# A nanobody against the helix and loop surface of a RusA-like resolvase

This site asks a binder to cover exposed nonpolar side chains while satisfying the polar groups on either side of them. A helix presents a glutamate, a methionine and a threonine, a leucine lies nearby, and the adjoining loops offer glutamines, prolines and an arginine. The target is a RusA-like Holliday junction resolvase from Desulfovibrionaceae, and the binder is a nanobody of 113 residues.

Target sequence: MKLVVKIVPKAQMRARHGVVNGFSRTYKDKRQAAEEEALMTLLGPYQPTQPFQGQLLLGVKAFLPIPSSKTKTFKNLARKGVVRPTTKPDLDNLLKHVKDCLSKLRFWEDDKLVVGYLPHTGKYYSDEPRWEIEILECPHV

Starting nanobody: QVQLQESGGGLVQPGGSLRLSCAASGTILSDSFTGWYRQAPGKERELVASISSSGIIKYAESVEGRFTISRDNVKNTLYLQMNSLKPEDTAMYYCRDFLSYSWGQGTQVTVSS

The predicted pose of the binder on its target:
């Protein structure tokens, strides 16, 4: 399955800690909750007819906006994929965000079924910020 | 057991309006992702509209501006208001709960000139 999600890629934020009703609690930032819901809303229409149950390969391209402050040369190289993002958000946190949203929508029975990543999984620049996600069923031999 | 029951389908002329309802049991719609799909004869089911637990709404391009999804949390009921209906909107319409993978049995909408 291949899908394109036209939203600026965001990384999973760290859980916040505080005191609620006299107890120490770990809780999610309201902004992260809203971003998860936005991504989940766009992912929902791509649900398979049932959750994937076998071993999977996952491909994720996070296309981040090209910074407007960069030189014309940088921007041209970014569009060609020659220069890629080396700043936040971190790739691991981007992947965690996508996998968490796919798990909450039950695209798979469990995210442990993801046994590897497809080639070109990573961070990229684009004039059209988006996610490109691929889920490949990989039956054993 | 999640159960979804659609109603409000029927025969209507082009330019007409219908309101579909989906009564839910065994799930709380305000805690779930839900939506409407449709299936025309010889075609696959396609998403028409969805609404998240927090109220984030998505429409298919073909229905945006004409259809409105809404939810009554007290009645635990999902709605689809369909205005300016076209012959290409003719289909069986299904209620979907994304989190339980549940479907209703469908309600037929027929738009005929």
């Amino acid at each position: 399955m291949k899908l394109v999600v036209k939203i600026v890629p965001k990384a999973q934020m760290r859980a916040r800690h505080g005191v609620v009703n006299g107890f120490s609690r770990t809780y999610k930032d309201k902004r992260q909750a809203a971003e998860e819901e936005a991504l989940m809303t766009l992912l929902g229409p791509y649900q398979p007819t049932q959750p994937f149950q076998g071993q999977l390969l996952l491909g994720v391209k996070a296309f981040l906006p090209i910074p407007s402050s960069k030189t014309k040369t940088f921007k041209n190289l970014a569009r060609k994929g020659v220069v890629r993002p080396t700043t936040k958000p971190d790739l691991d946190n981007l992947l965690k965000h996508v996998k968490d949203c796919l798990s909450k929508l039950r695209f798979w029975e469990d995210d442990k079924l993801v046994v590897g990543y497809l080639p070109h999984t990573g961070k990229y620049y684009s004039d059209e910020p988006r996610w490109e996600i691929e889920i490949l069923e990989c039956p054993h031999v | 057991q999640v159960q979804l029951q659609e109603s409000g389908g029927g025969l209507v002329q082009p330019g007409g309006s219908l309101r579909l309802s989906c009564a839910a049991s065994g799930t709380i719609l305000s805690d779930s992702f839900t939506g409407w799909y449709r299936q025309a004869p010889g075609k696959e089911r396609e998403l028409v509209a969805s609404i998240s637990s927090s109220g984030i709404i998505k429409y298919a391009e073909s229905v945006e501006g004409r259809f409105t999804i809404s939810r009554d949390n007290v009645k635990n009921t999902l709605y689809l208001q369909m205005n300016s209906l076209k012959p290409e909107d003719t289909a069986m319409y299904y209620c979907r709960d994304f989190l339980s993978y549940s479907w209703g049995q469908g309600t037929q909408v027929t738009v005929s000139s």

Every structure and binding outcome described here is computed rather than measured. Residues are numbered sequentially along each chain, without an antibody numbering scheme. Each trial makes a substitution in the reference, meaning the best design so far.

## CDR3 and the target's loops

Trial 1 changes binder Tyr101 to Arg, and the way I read the prediction, it is a loss for binding. In the reference, this CDR3 tyrosine lies against target Gln47, Thr49, Gln50, Pro51 and Arg106, and hydrogen-bonds to the backbone of Arg106. The variant has no reliably predicted pose, so any explanation is an inference from the old contacts. A flexible, charged side chain probably replaces the ring poorly, especially beside another arginine.

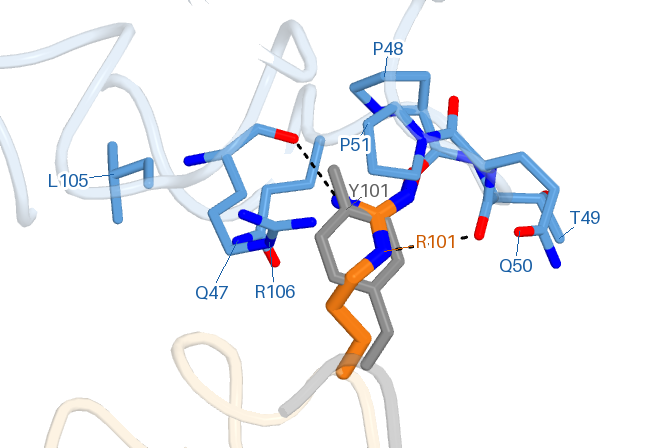
Binder Tyr101 to Arg near target Gln47, Pro51 and Arg106, with the old side chain in gray, the new one in orange and target residues in blue. Here and below, any dashes link polar atoms that lie close in one sampled model; the discussion ignores those that don't recur across predictions.

For the Tyr101 to Asn variant of trial 2, the predicted strength of binding shrinks. Asparagine can form hydrogen bonds, but it is much shorter than tyrosine and probably cannot both cover the target loop and reach the backbone of Arg106. Its own contacts are uncertain.

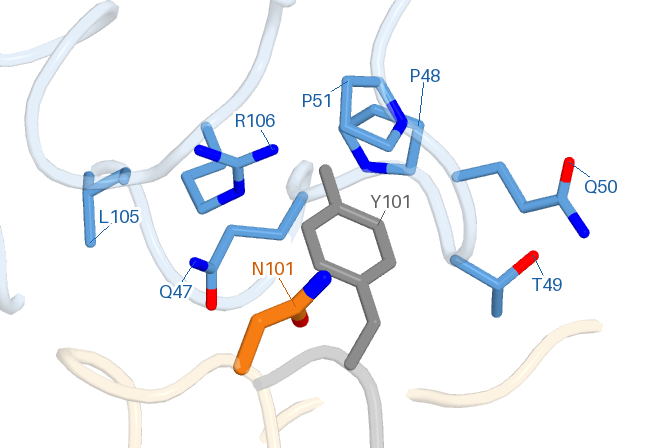
Binder Tyr101 to Asn, with target Gln47 through Pro51, Leu105 and Arg106.

With binder Arg96 to Ser in trial 3, modelled binding comes out weaker than for the reference. Arg96, also in CDR3, hydrogen-bonds to target Gln47. The variant cannot be placed with confidence, but serine seems too short to span the same gap.

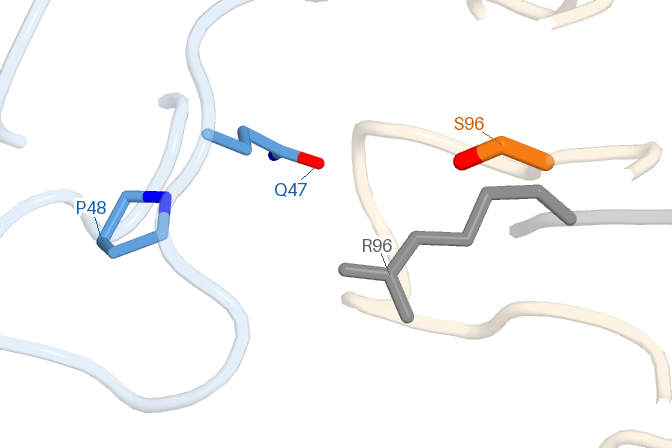
Binder Arg96 to Ser, with target Gln47 and Pro48.

In trial 4, the interaction made by the Tyr101 to Gln variant is predicted to lose strength against the reference. Glutamine reaches farther than asparagine, yet no dependable pose emerges. Extra length and a polar tip apparently do not replace a broad ring lying across the target loop.

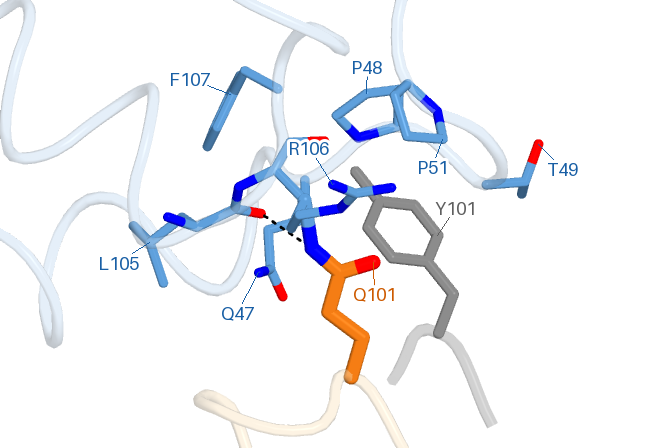
Binder Tyr101 to Gln, shown with target residues including Gln47, Pro51, Arg106 and Phe107.

Trial 5 concerns binder Tyr101 to His: computed binding worsens. Histidine keeps a flat aromatic ring, although a smaller and more polar one, and its placement is unresolved. Tyrosine's size, or its reach toward the backbone of target Arg106, may matter beyond aromatic character alone.

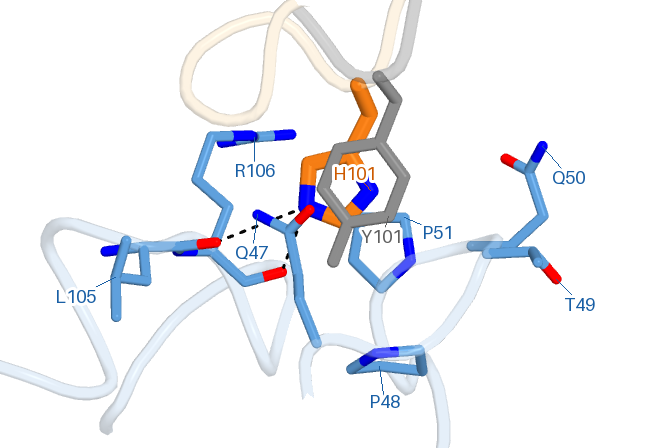
Binder Tyr101 to His beside target Gln47 through Pro51 and Arg106.

As I see the prediction for trial 6, binder Tyr101 to Leu is a loss for binding. Leucine offers nonpolar bulk but has neither a flat face nor a side-chain hydrogen bond, and the model settles on no trustworthy arrangement. Taken together, the substitutions here suggest that the target loops favor tyrosine's combination of packing and polar reach.

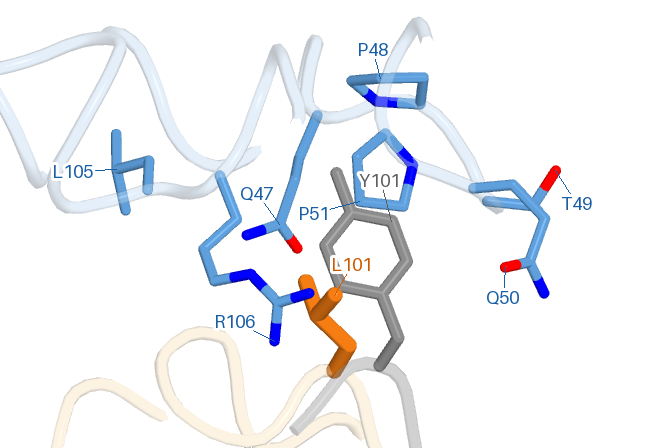
Binder Tyr101 to Leu, with target Gln47 through Pro51, Leu105 and Arg106.

For the Arg96 to Thr variant in trial 7, the expected strength of binding falls. Threonine adds a methyl group to serine without extending its reach, and this pose is also uncertain. Both results fit a need for a long hydrogen-bond donor opposite target Gln47, although neither separates length from charge. The starting design remains the reference.

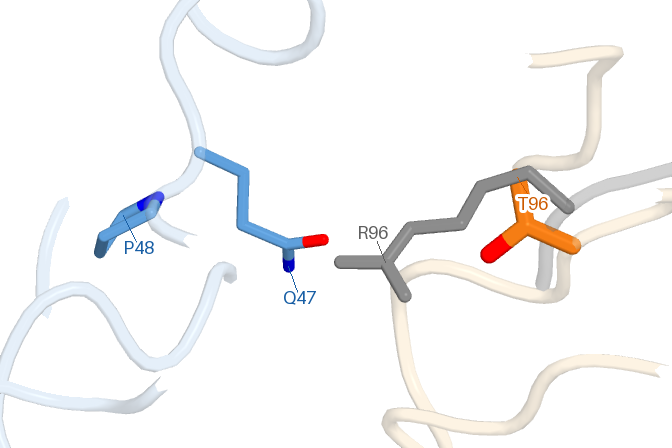
Binder Arg96 to Thr beside target Gln47 and Pro48.

## Binder positions 56 and 99 beside the helices

With binder Ile56 to Thr in trial 8, predicted binding comes out weaker than for the reference. Ile56 sits in CDR2 and rests against Glu37 and Ala38 on the target helix. Threonine keeps the branched shape but is smaller and more polar, so it may cover this patch less well. The variant yields no reliable contacts to confirm that.

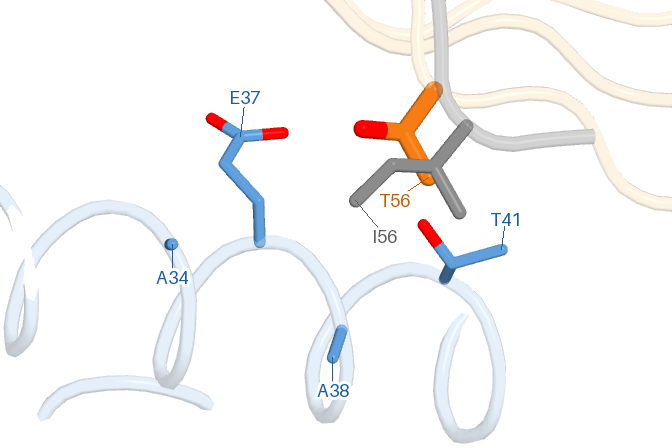
Binder Ile56 to Thr, with target Ala34, Glu37, Ala38 and Thr41.

In trial 9, the modelled interaction of the Leu99 to Glu variant loses strength against the reference. Binder Leu99, in CDR3, hydrogen-bonds through its backbone to target Arg106. An acid might look attractive near target Lys104 and Arg106, but no convincing pose results. One possible reason is the cost of drawing a charge out of water beside target Leu105.

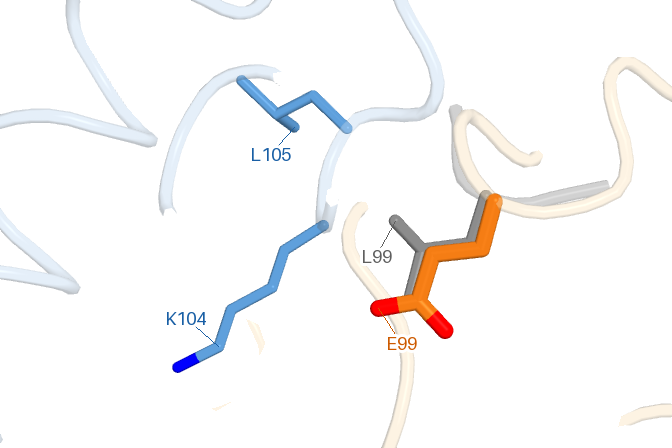
Binder Leu99 to Glu, with target Lys104 and Leu105.

The substitution in trial 10 is binder Leu99 to Pro: predicted binding worsens. Proline restricts the main chain and removes its amide hydrogen, and either effect could disturb the CDR3 shape that supports the backbone bond to target Arg106. The variant's geometry is too uncertain to tell.

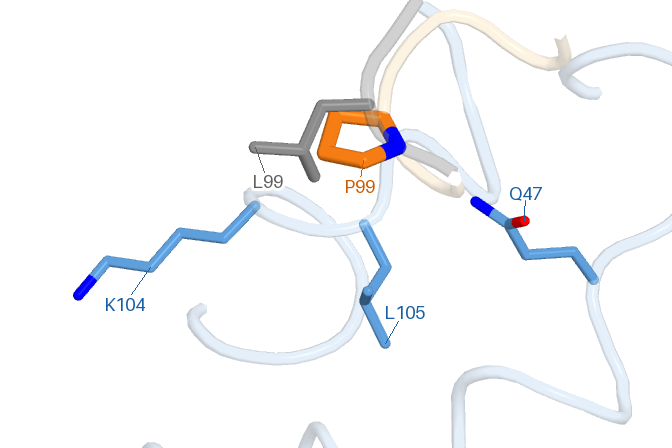
Binder Leu99 to Pro, with target Gln47, Lys104 and Leu105.

Trial 11 changes binder Leu99 to Asp, which I read as a predicted loss for binding. Aspartate could in principle keep the backbone bond to target Arg106, but the complex is again poorly defined. With both acids faring worse, charge or lost nonpolar surface seems a likelier cause than side-chain length.

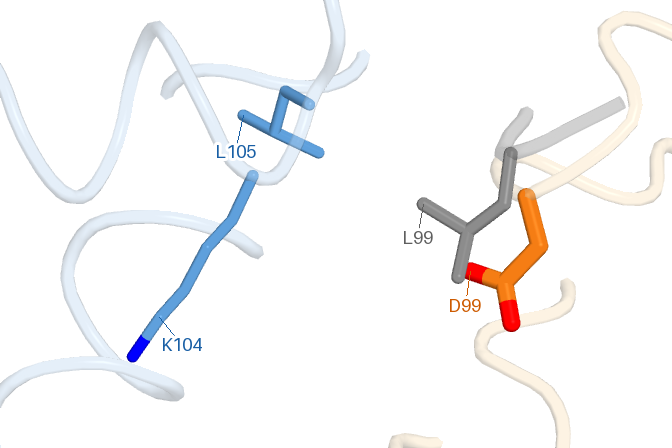
Binder Leu99 to Asp beside target Lys104 and Leu105.

For the Ile56 to Val variant of trial 12, the computed strength of binding shrinks. Valine is nonpolar and only one carbon smaller, yet it too gives no secure pose. Threonine's polarity is therefore unlikely to be the whole explanation at this position, and isoleucine's reach toward target Glu37 and Ala38 may be what both replacements lack. No substitution so far is carried forward.

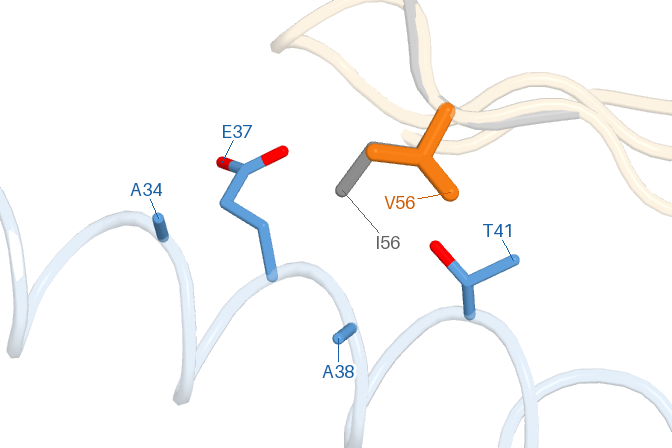
Binder Ile56 to Val, laid onto the earlier design's pose, with target Ala34, Glu37, Ala38 and Thr41.

## The surface around target Met40

With binder Phe33 to Leu in trial 13, predicted binding comes out far stronger than for the reference. In CDR1, Phe33 touches target Met40, Thr41 and Leu105, whereas Leu33 touches only Thr41. The contacts alone do not explain so large a gain. The rigid ring may crowd the helix, with the smaller leucine letting the rest of the nanobody sit more comfortably. The Leu33 variant becomes the reference.

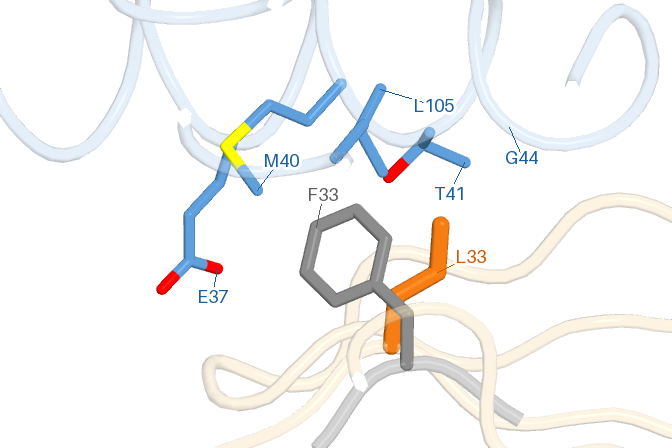
Binder Phe33 to Leu, with target Glu37, Met40, Thr41, Gly44 and Leu105.

In trial 14, the interaction made by the Ser52 to Ile variant is predicted to gain strength over the reference. Binder Ser52, in CDR2, both touches and hydrogen-bonds to target Glu37. Isoleucine gives up that bond, keeps the packing and extends to target Met40. Elsewhere, binder Phe98 picks up a contact with target Pro45.

The exchange is plausibly affordable because binder Ser53 and Ser54 still supply hydrogen bonds to the glutamate. That leaves position 52 free to cover the methionine that position 33 no longer reaches. Ile52 joins Leu33 in the reference.

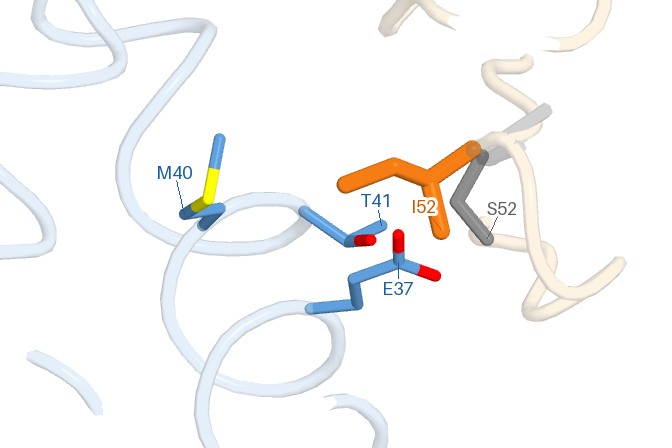
Binder Ser52 to Ile, with target Glu37, Met40 and Thr41.

Trial 15 concerns binder Leu99 to Phe: modelled binding improves. In the current reference, Leu99 rests against target Leu105 as well as making its backbone bond to Arg106. Phe99 keeps the Leu105 contact and reaches target Met40, while the backbone bond disappears. Binder Lys58 also loses touch with target Leu42, as does binder Phe98 with target Pro45.

Wider coverage of the nonpolar patch appears to outweigh these losses, a reading that also fits the poorer results with the acids and the compact proline. Phe99 is kept.

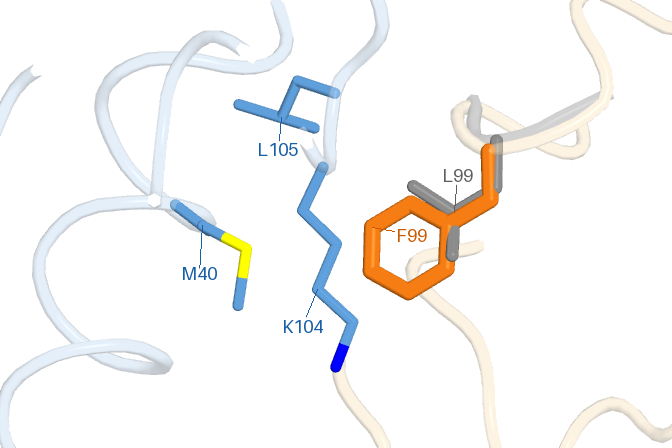
Binder Leu99 to Phe, with target Met40, Lys104 and Leu105.

## The interface as a whole

The best design combines Phe33 to Leu, Ser52 to Ile and Leu99 to Phe. Its interface is modelled with confidence, and its predicted binding is far better than that of the starting nanobody.

Final nanobody: QVQLQESGGGLVQPGGSLRLSCAASGTILSDSLTGWYRQAPGKERELVASIISSGIIKYAESVEGRFTISRDNVKNTLYLQMNSLKPEDTAMYYCRDFFSYSWGQGTQVTVSS

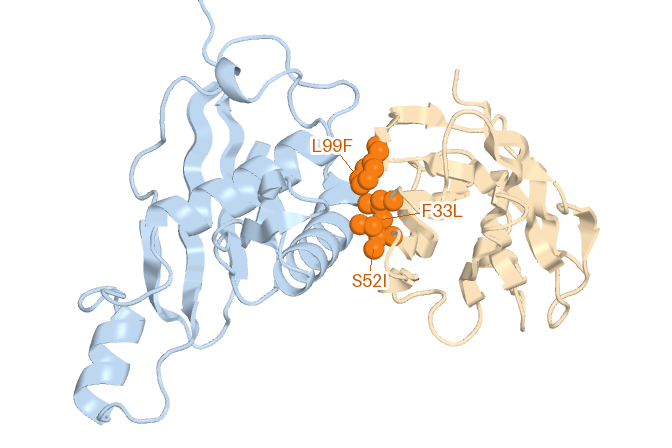
The whole final complex, with the target in pale blue, the binder in pale orange and the side chains that differ from the start as orange spheres.

The predictions favor nonpolar coverage of target Met40, Thr41 and Leu105, with the bulk carefully distributed. On the binder, that means leucine in preference to phenylalanine at 33, isoleucine at 52 and phenylalanine at 99. The latter substitutions are assessed only with Leu33 present, so their benefit may depend on it. Binder position 56 favors the full length of isoleucine, which in the final design meets target Glu37, Ala38 and Thr41.

At the target loops, the predictions favor keeping binder Tyr101 for its broad packing and its bond to the Arg106 backbone, and binder Arg96 for its reach to Gln47. Binder Ser53 and Ser54 bond to target Glu37, binder Phe98 meets target Gly44 and Gln47, and framework Leu47 rests on target Pro45, although no trial tests these positions.

The changes to avoid, on this computed evidence, are smaller side chains at binder position 56, short hydroxyl side chains at 96, acids or proline at 99, and replacements at 101 that give up tyrosine's pairing of a large ring with a hydrogen-bonding tip.